# Ranking minibinder variants against a DUF4843 domain-containing protein

A leucine on a strand of the target, approached by both helices of a 64-residue minibinder, marked the middle of this site. The target was a DUF4843 domain-containing protein from Prevotellaceae. All structures and binding effects described here were computed, and none was measured.

Target sequence: MNIAKLRISMAFLFGCLIFSSCTTCNEYDYQPTIAALRQNTILLSLLDAKGQAYDYELLMQKKNFSVYGLQSKQGFSVRINADNSLGEKRLEFIAELPDEKDMTYNANRSHGEGYATTQLNIEGKTIDLRIDFVYGAAEDKDMLADSSIAIERIFYNGVEIKPRKTSYPQFLLTLQKDDKGDFHIVE

Starting binder: SVEIDLSKMDPEQLLDFIMAFRAELRRLRADPGATEAQIKEVIRAIKFTIRVYNEKLAEERGPQ

A model of the two together, with the target as the first chain:
Amino acid sequence: MNIAKLRISMAFLFGCLIFSSCTTCNEYDYQPTIAALRQNTILLSLLDAKGQAYDYELLMQKKNFSVYGLQSKQGFSVRINADNSLGEKRLEFIAELPDEKDMTYNANRSHGEGYATTQLNIEGKTIDLRIDFVYGAAEDKDMLADSSIAIERIFYNGVEIKPRKTSYPQFLLTLQKDDKGDFHIVE
Amino acid sequence: SVEIDLSKMDPEQLLDFIMAFRAELRRLRADPGATEAQIKEVIRAIKFTIRVYNEKLAEERGPQ
């Protein structure tokens, strides 16, 4: 376990305190690479056919929800986010990031695009979420200090959305069960 | 100088610091009086904090 301690000057700290609330965090400023700020957290709501939210604790206890990254071939941890300022509990997990070889960049690497698949298993049903990512960085020598990779779009079963996001941003997704027991994107 | 223990922060707190540090970098780059040393200090803080954030986000995936 590495201790992560950051030393900064008092002038630096003072500058941050004065301007800490001067701008709303803009998703456009946070665009992706491997070393970039990773904005790939999904907050998932599940609704049954009647539009009622699932009992997420029970769902997880019975091992009826899991997340798998197809590129990395790893299971991803899931936790229940209960302190979301949006009210209701949600399933929280990260989306699979694209491999660097699958990213397409412009000439100066200030912009890039890629995709990856995050596979959910919900009550024995497999759901392959194709997720498009956008990378952005400043066009100067300090690109790594000002770069992000973020979810842009989610595709499943013929439906695409640009997910809404929180101020952090974490990306909101809602799936609802239909009469046949299959899940569909609602928003 | 001030020492901030990032290892005790959750991802949301780390992101708040990253955003504040990025705002400070933008301020310094617009300031004709800013020194190269001031700018480099902020850049190092940003890179370090992003690494801690990305690692903590990955750790919350847990051993599978």

That leucine was target Leu37. The starting binder also reached the target's N-terminal segment, an acidic stretch around Asp146, and a strand carrying Ile94. Each round applied mutations to the baseline, meaning the best binder so far.

## The second helix and the target's N-terminal segment

In round 1, the binder with I43L/G62Y was a weaker predicted hit than the baseline. Binder Ile43, in helix 2, had rested against target Asp142 and Ala145, while the backbone of Gly62, in the tail, had hydrogen-bonded to target Ser77. The variant could not be placed reliably. Leucine branches differently from isoleucine, and tyrosine restricts a backbone more than glycine, so either mutation could have been responsible. Both were dropped.

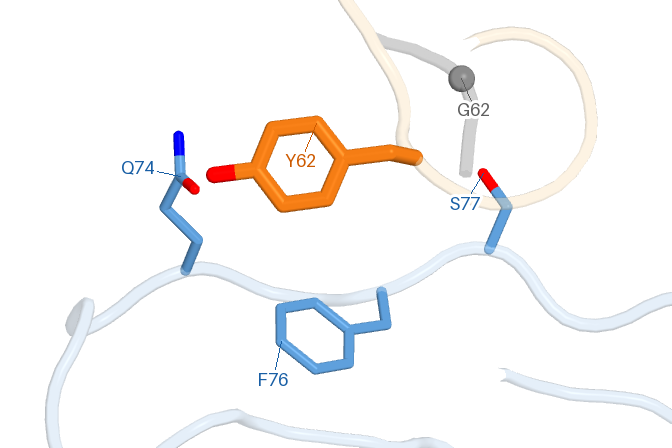
G62Y overlaid on the earlier pose near target Gln74, Phe76 and Ser77, with the old residue gray, the new one orange and target residues blue. Dashes in these pictures mark polar contacts in a single prediction; the text follows the consensus of the predictions, so the two can differ.

Round 2 tried F21M, and the computed call was no difference. Phe21, in binder helix 1, had touched target Leu6, Phe12 and Cys16, whereas methionine found no lasting partner. Binder Phe17 picked up target Leu6, which may have compensated. Phe21 stayed.

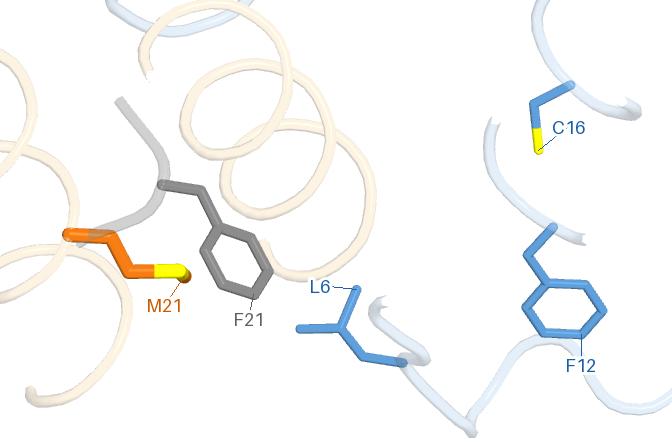
F21M beside target Leu6, Phe12 and Cys16.

In round 3, predicted binding with R61L improved. Near the end of binder helix 2, arginine had only grazed target Phe76, Ser77 and Ile94. Leucine settled against target Arg79, Glu92 and Ile94, and its backbone hydrogen-bonded to that of Ser77. A compact hydrophobic side chain plausibly suited Ile94 and the carbon stems of the charged residues. R61L entered the baseline.

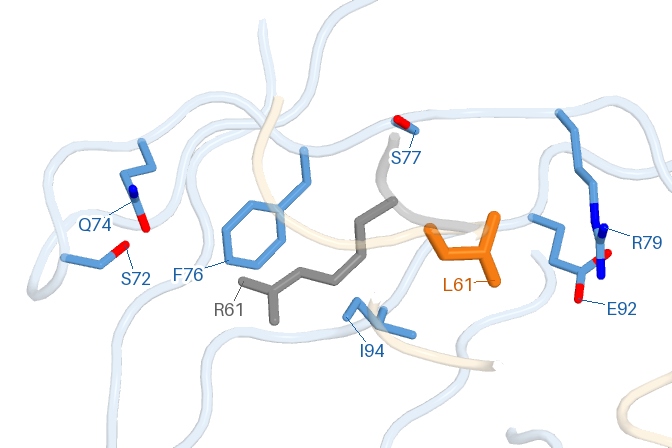
R61L with target Phe76, Ser77, Arg79, Glu92 and Ile94.

The binder with V2I, in round 4, was predicted to be a comparable hit to the baseline. This N-terminal binder position kept its backbone hydrogen bond to target Ile8 and its contact with Met10. The larger side chain added packing against target Ile8 and Leu13 without evident benefit, so valine remained.

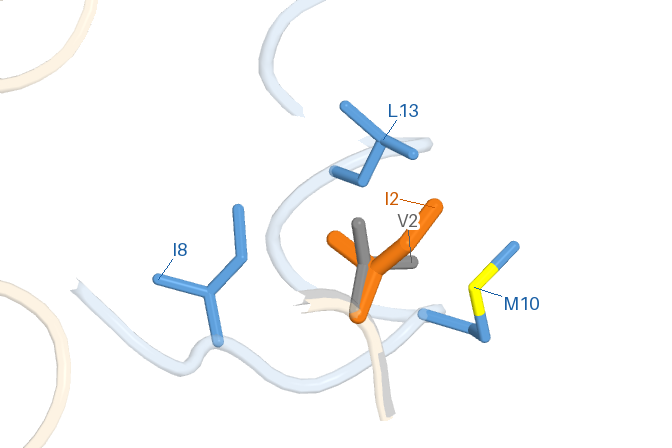
V2I among target Ile8, Met10 and Leu13.

## Around target Leu37 and Asp146

For I18T/I50W in round 5, the computed call was far worse. Binder Ile18, in helix 1, and Ile50, in helix 2, had both leaned on target Leu37, with Ile50 also reaching Ala35. No dependable bound arrangement emerged for the variant. Threonine may have made this hydrophobic contact too polar, or tryptophan may have crowded it, but the pair did not separate those explanations. Neither was kept.

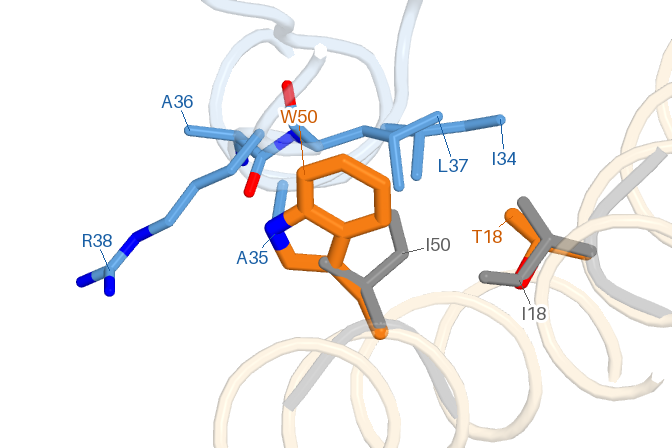
I18T/I50W overlaid on the earlier pose, along target Ile34 through Arg38.

Modelled binding with M19V held in round 6. Met19, in binder helix 1, had only brushed target Leu37, and the shorter valine made no persistent contact. There was apparently little to lose, and the baseline kept methionine.

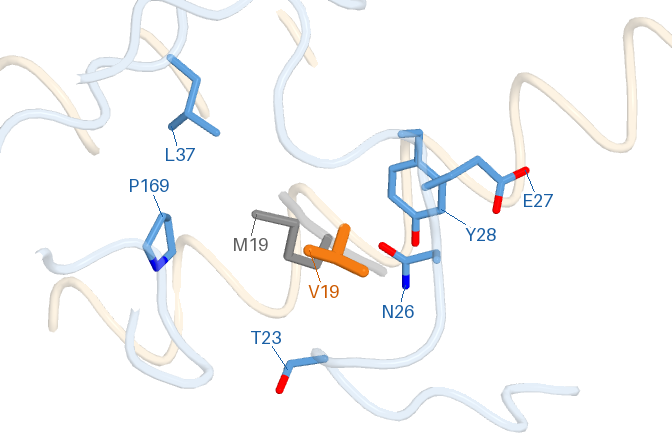
M19V near target Asn26, Tyr28, Leu37 and Pro169.

In round 7, the binder with E12Q was a comparable predicted hit. Glu12, in binder helix 1, had packed against and hydrogen-bonded to target Tyr168 while sitting near the like-charged Asp83. Glutamine removed that repulsion and kept the packing but lost the hydrogen bond, possibly an even trade. It was not adopted.

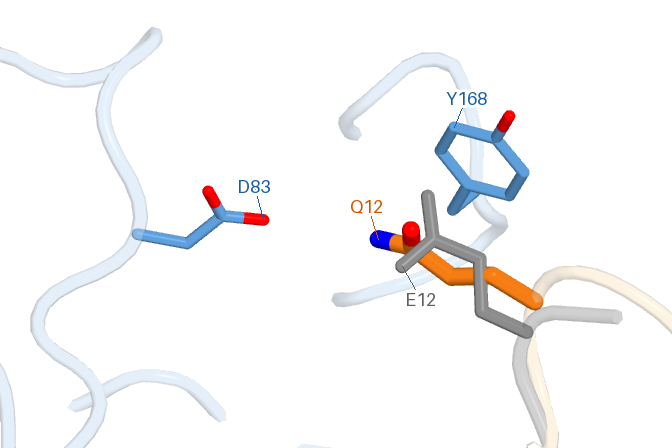
E12Q with target Asp83 and Tyr168.

Round 8 tested I50G, and the prediction came back worse. Binder Ile50 had covered target Ala35 and Leu37, which glycine scarcely reached, and binder Leu15 also lost contact with Leu37. Glycine both removes hydrophobic surface and tends to destabilize helices, so this position probably benefited from a well-fitted aliphatic side chain. Ile50 stayed.

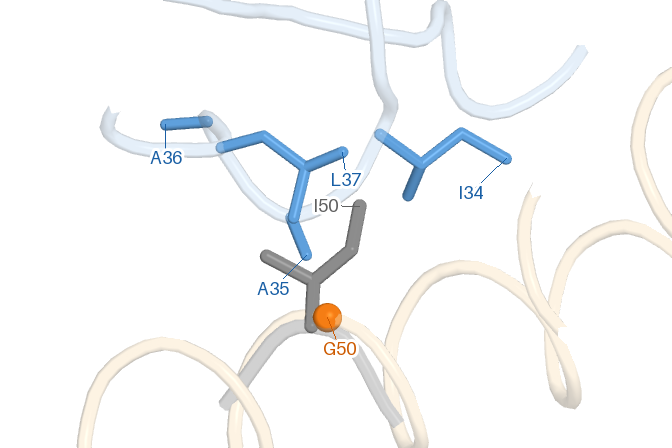
I50G facing target Ile34, Ala35, Ala36 and Leu37.

In round 9, predicted binding with R22L worsened sharply. From binder helix 1, Arg22 had lain against target Leu37, formed a salt bridge with Asp146 and hydrogen-bonded to Ser148. The variant's placement was too uncertain to read contacts from. Leucine offers neither charge nor side-chain hydrogen bonds, which suggested that arginine's polar tip was an anchor. Arg22 was retained.

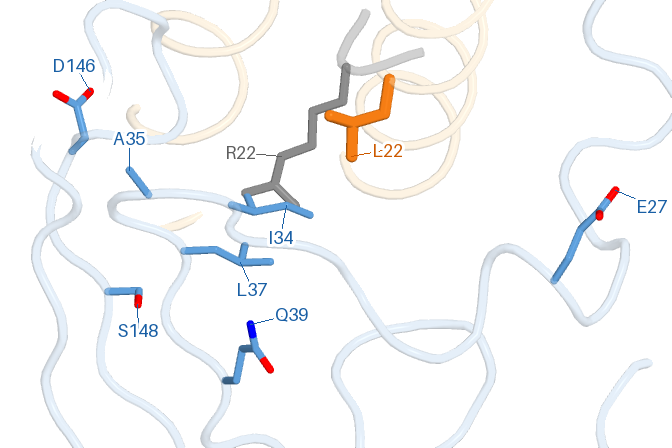
R22L with target Leu37, Gln39, Asp146 and Ser148.

## The surfaces at target Glu92 and Tyr168

The binder with P11R, in round 10, was a far stronger predicted hit than the baseline. Pro11, early in binder helix 1, had made no stable target contact. Arginine formed a salt bridge with target Glu92, despite lying near the positive Arg79, and binder Leu15 gained contact with target Pro169. The new charge pair was the likeliest explanation, though replacing proline may also have adjusted the helix. P11R was carried forward.

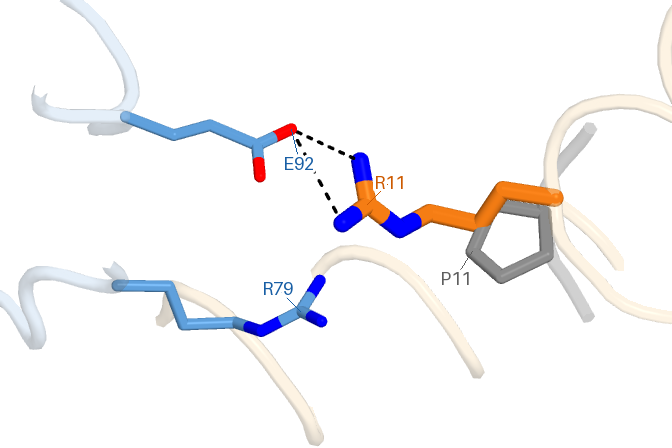
P11R beside target Arg79 and Glu92.

For E12R/L61V in round 11, the computed call was worse. Binder Arg12 kept glutamate's packing against target Tyr168 and added a salt bridge to Asp83 and hydrogen bonds to Ser85 and Tyr168. Binder Val61 touched target Glu92, Phe93 and Ile94, as leucine had, plus Arg79. Although binder Ile43 lost target Met143, the contacts did not readily explain the decline. Valine's shorter reach and lower helix propensity were possible causes, but neither mutation was tested alone. Both were discarded.

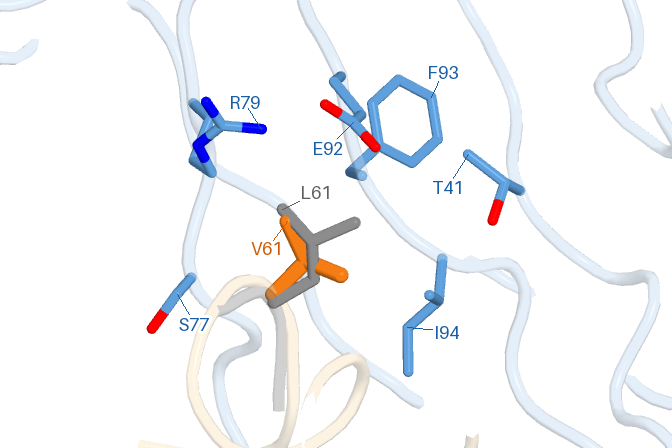
L61V against target Arg79, Glu92, Phe93 and Ile94.

In round 12, modelled binding with L15Y/V52L improved. Tyr15, in binder helix 1, met the same target residues as leucine had: Leu37, Tyr168 and Pro169. In helix 2, Leu52 lost valine's contact with target Ala4. The binder also shifted, giving up hydrogen bonds between its N-terminus and the target's. An aromatic ring may have filled the space by target Tyr168 and Pro169 better, but the credit belonged to the pair, and both joined the baseline.

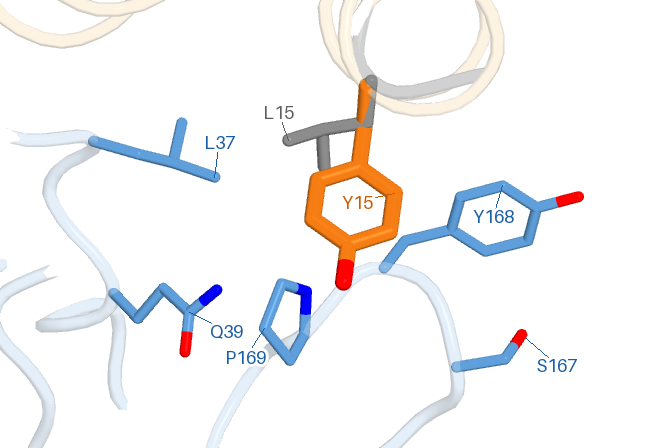
L15Y near target Leu37, Tyr168 and Pro169, with the old binder overlaid on the new pose.

## The flanks of helix 2 and the binder's N-terminus

In round 13, the binder with L57T was predicted to be a comparable hit. Leu57, in binder helix 2, had rested on target Ile94, while threonine only skimmed Thr41 and Ile94 in a shifted pose. Close packing here seemed dispensable, but Leu57 stayed.

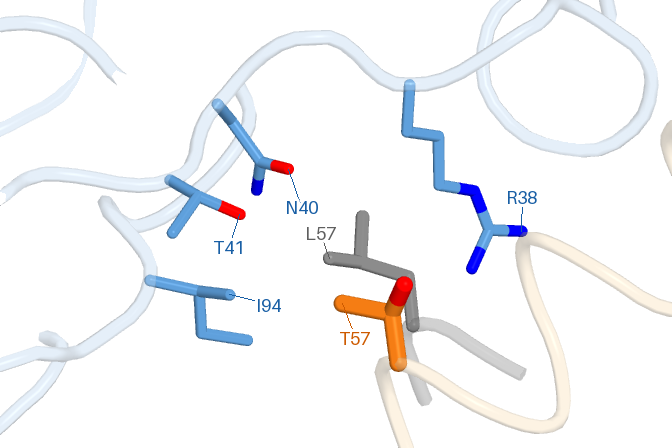
L57T with target Arg38, Asn40, Thr41 and Ile94.

Round 14 tried L57M, and the computed call was worse. Methionine preserved the contact with target Ile94, but the pose moved, separating binder Asp16 from target Tyr168 and binder Leu61 from target Arg79. Since the smaller threonine was tolerated, the longer chain may have disturbed how the binder sat. It was dropped.

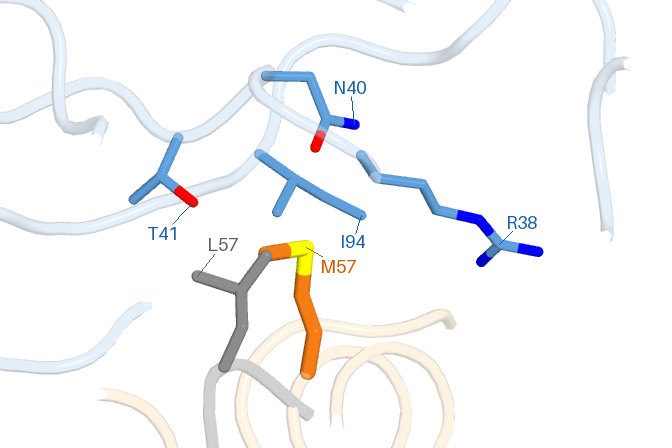
L57M with target Arg38, Asn40, Thr41 and Ile94.

In round 15, predicted binding with E3D/L52E held. Neither binder position had a steady partner in the baseline. With the pose shifted, Asp3 in the N-terminal loop formed a salt bridge with target Arg7, and Glu52 in helix 2 touched target Ala4. These additions brought no net gain and were not kept.

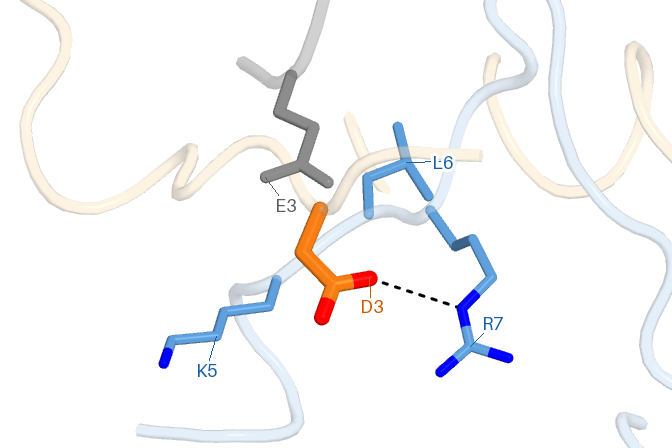
E3D near target Lys5, Leu6 and Arg7, with the old binder overlaid on the new pose.

The binder with K47I, in round 16, was a comparable predicted hit. Lys47, in binder helix 2, had made only glancing contact with target Asn26 and Ala145. Isoleucine found a hydrophobic partner in target Leu144, and the shifted binder gained contacts with the target's N-terminal segment. Binder Ile43 lost target Asp142, perhaps offsetting this, and Lys47 remained.

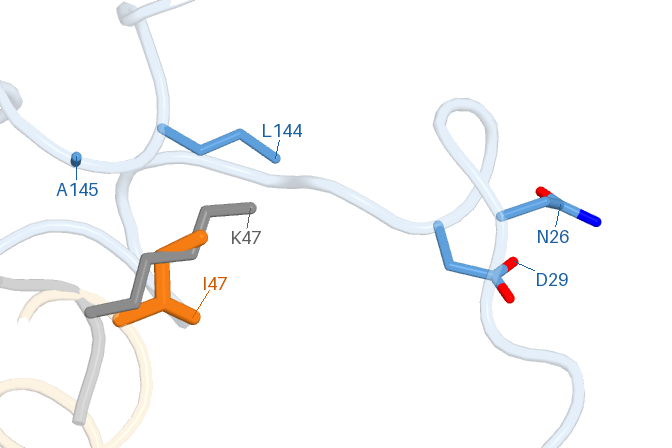
K47I among target Asn26, Asp29, Leu144 and Ala145.

## The whole interface

The best design carried P11R/L15Y/V52L/R61L. It was predicted to bind far better than the start, and its interface was modelled with confidence.

Final binder: SVEIDLSKMDREQLYDFIMAFRAELRRLRADPGATEAQIKEVIRAIKFTIRLYNEKLAEELGPQ

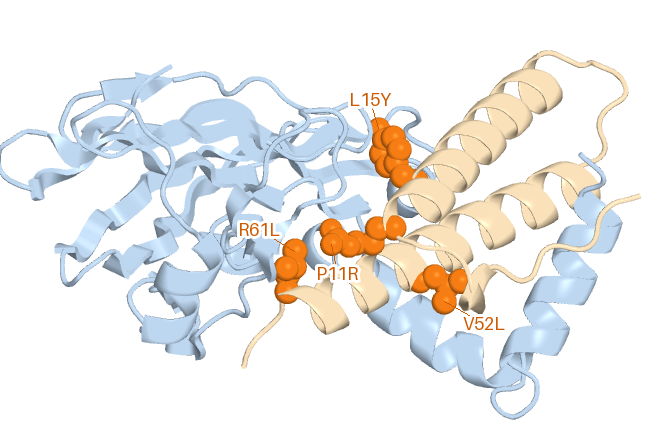
The final complex, with the target pale blue, the binder pale orange and the side chains of P11R/L15Y/V52L/R61L as orange spheres.

The predictions favored hydrophobic cover for target Leu37, supplied by binder Ile18, Ile50, Tyr53 and Tyr15, the last tested only alongside Leu52. They also favored arginine at binder position 22 for target Asp146 and Ser148, arginine at 11 for target Glu92, and leucine at 61 against target Ile94. Binder Asn54 and Gly62 added hydrogen bonds to the target backbone, though their contributions were never isolated.

The mutations to avoid, by the same predictions, were R22L, I50G and L57M, along with the pairs I18T/I50W, I43L/G62Y and E12R/L61V. Extra contacts with the target's N-terminal segment earned little. The preferred binder had a snug nonpolar center, with arginines reaching the target's acidic residues on either side.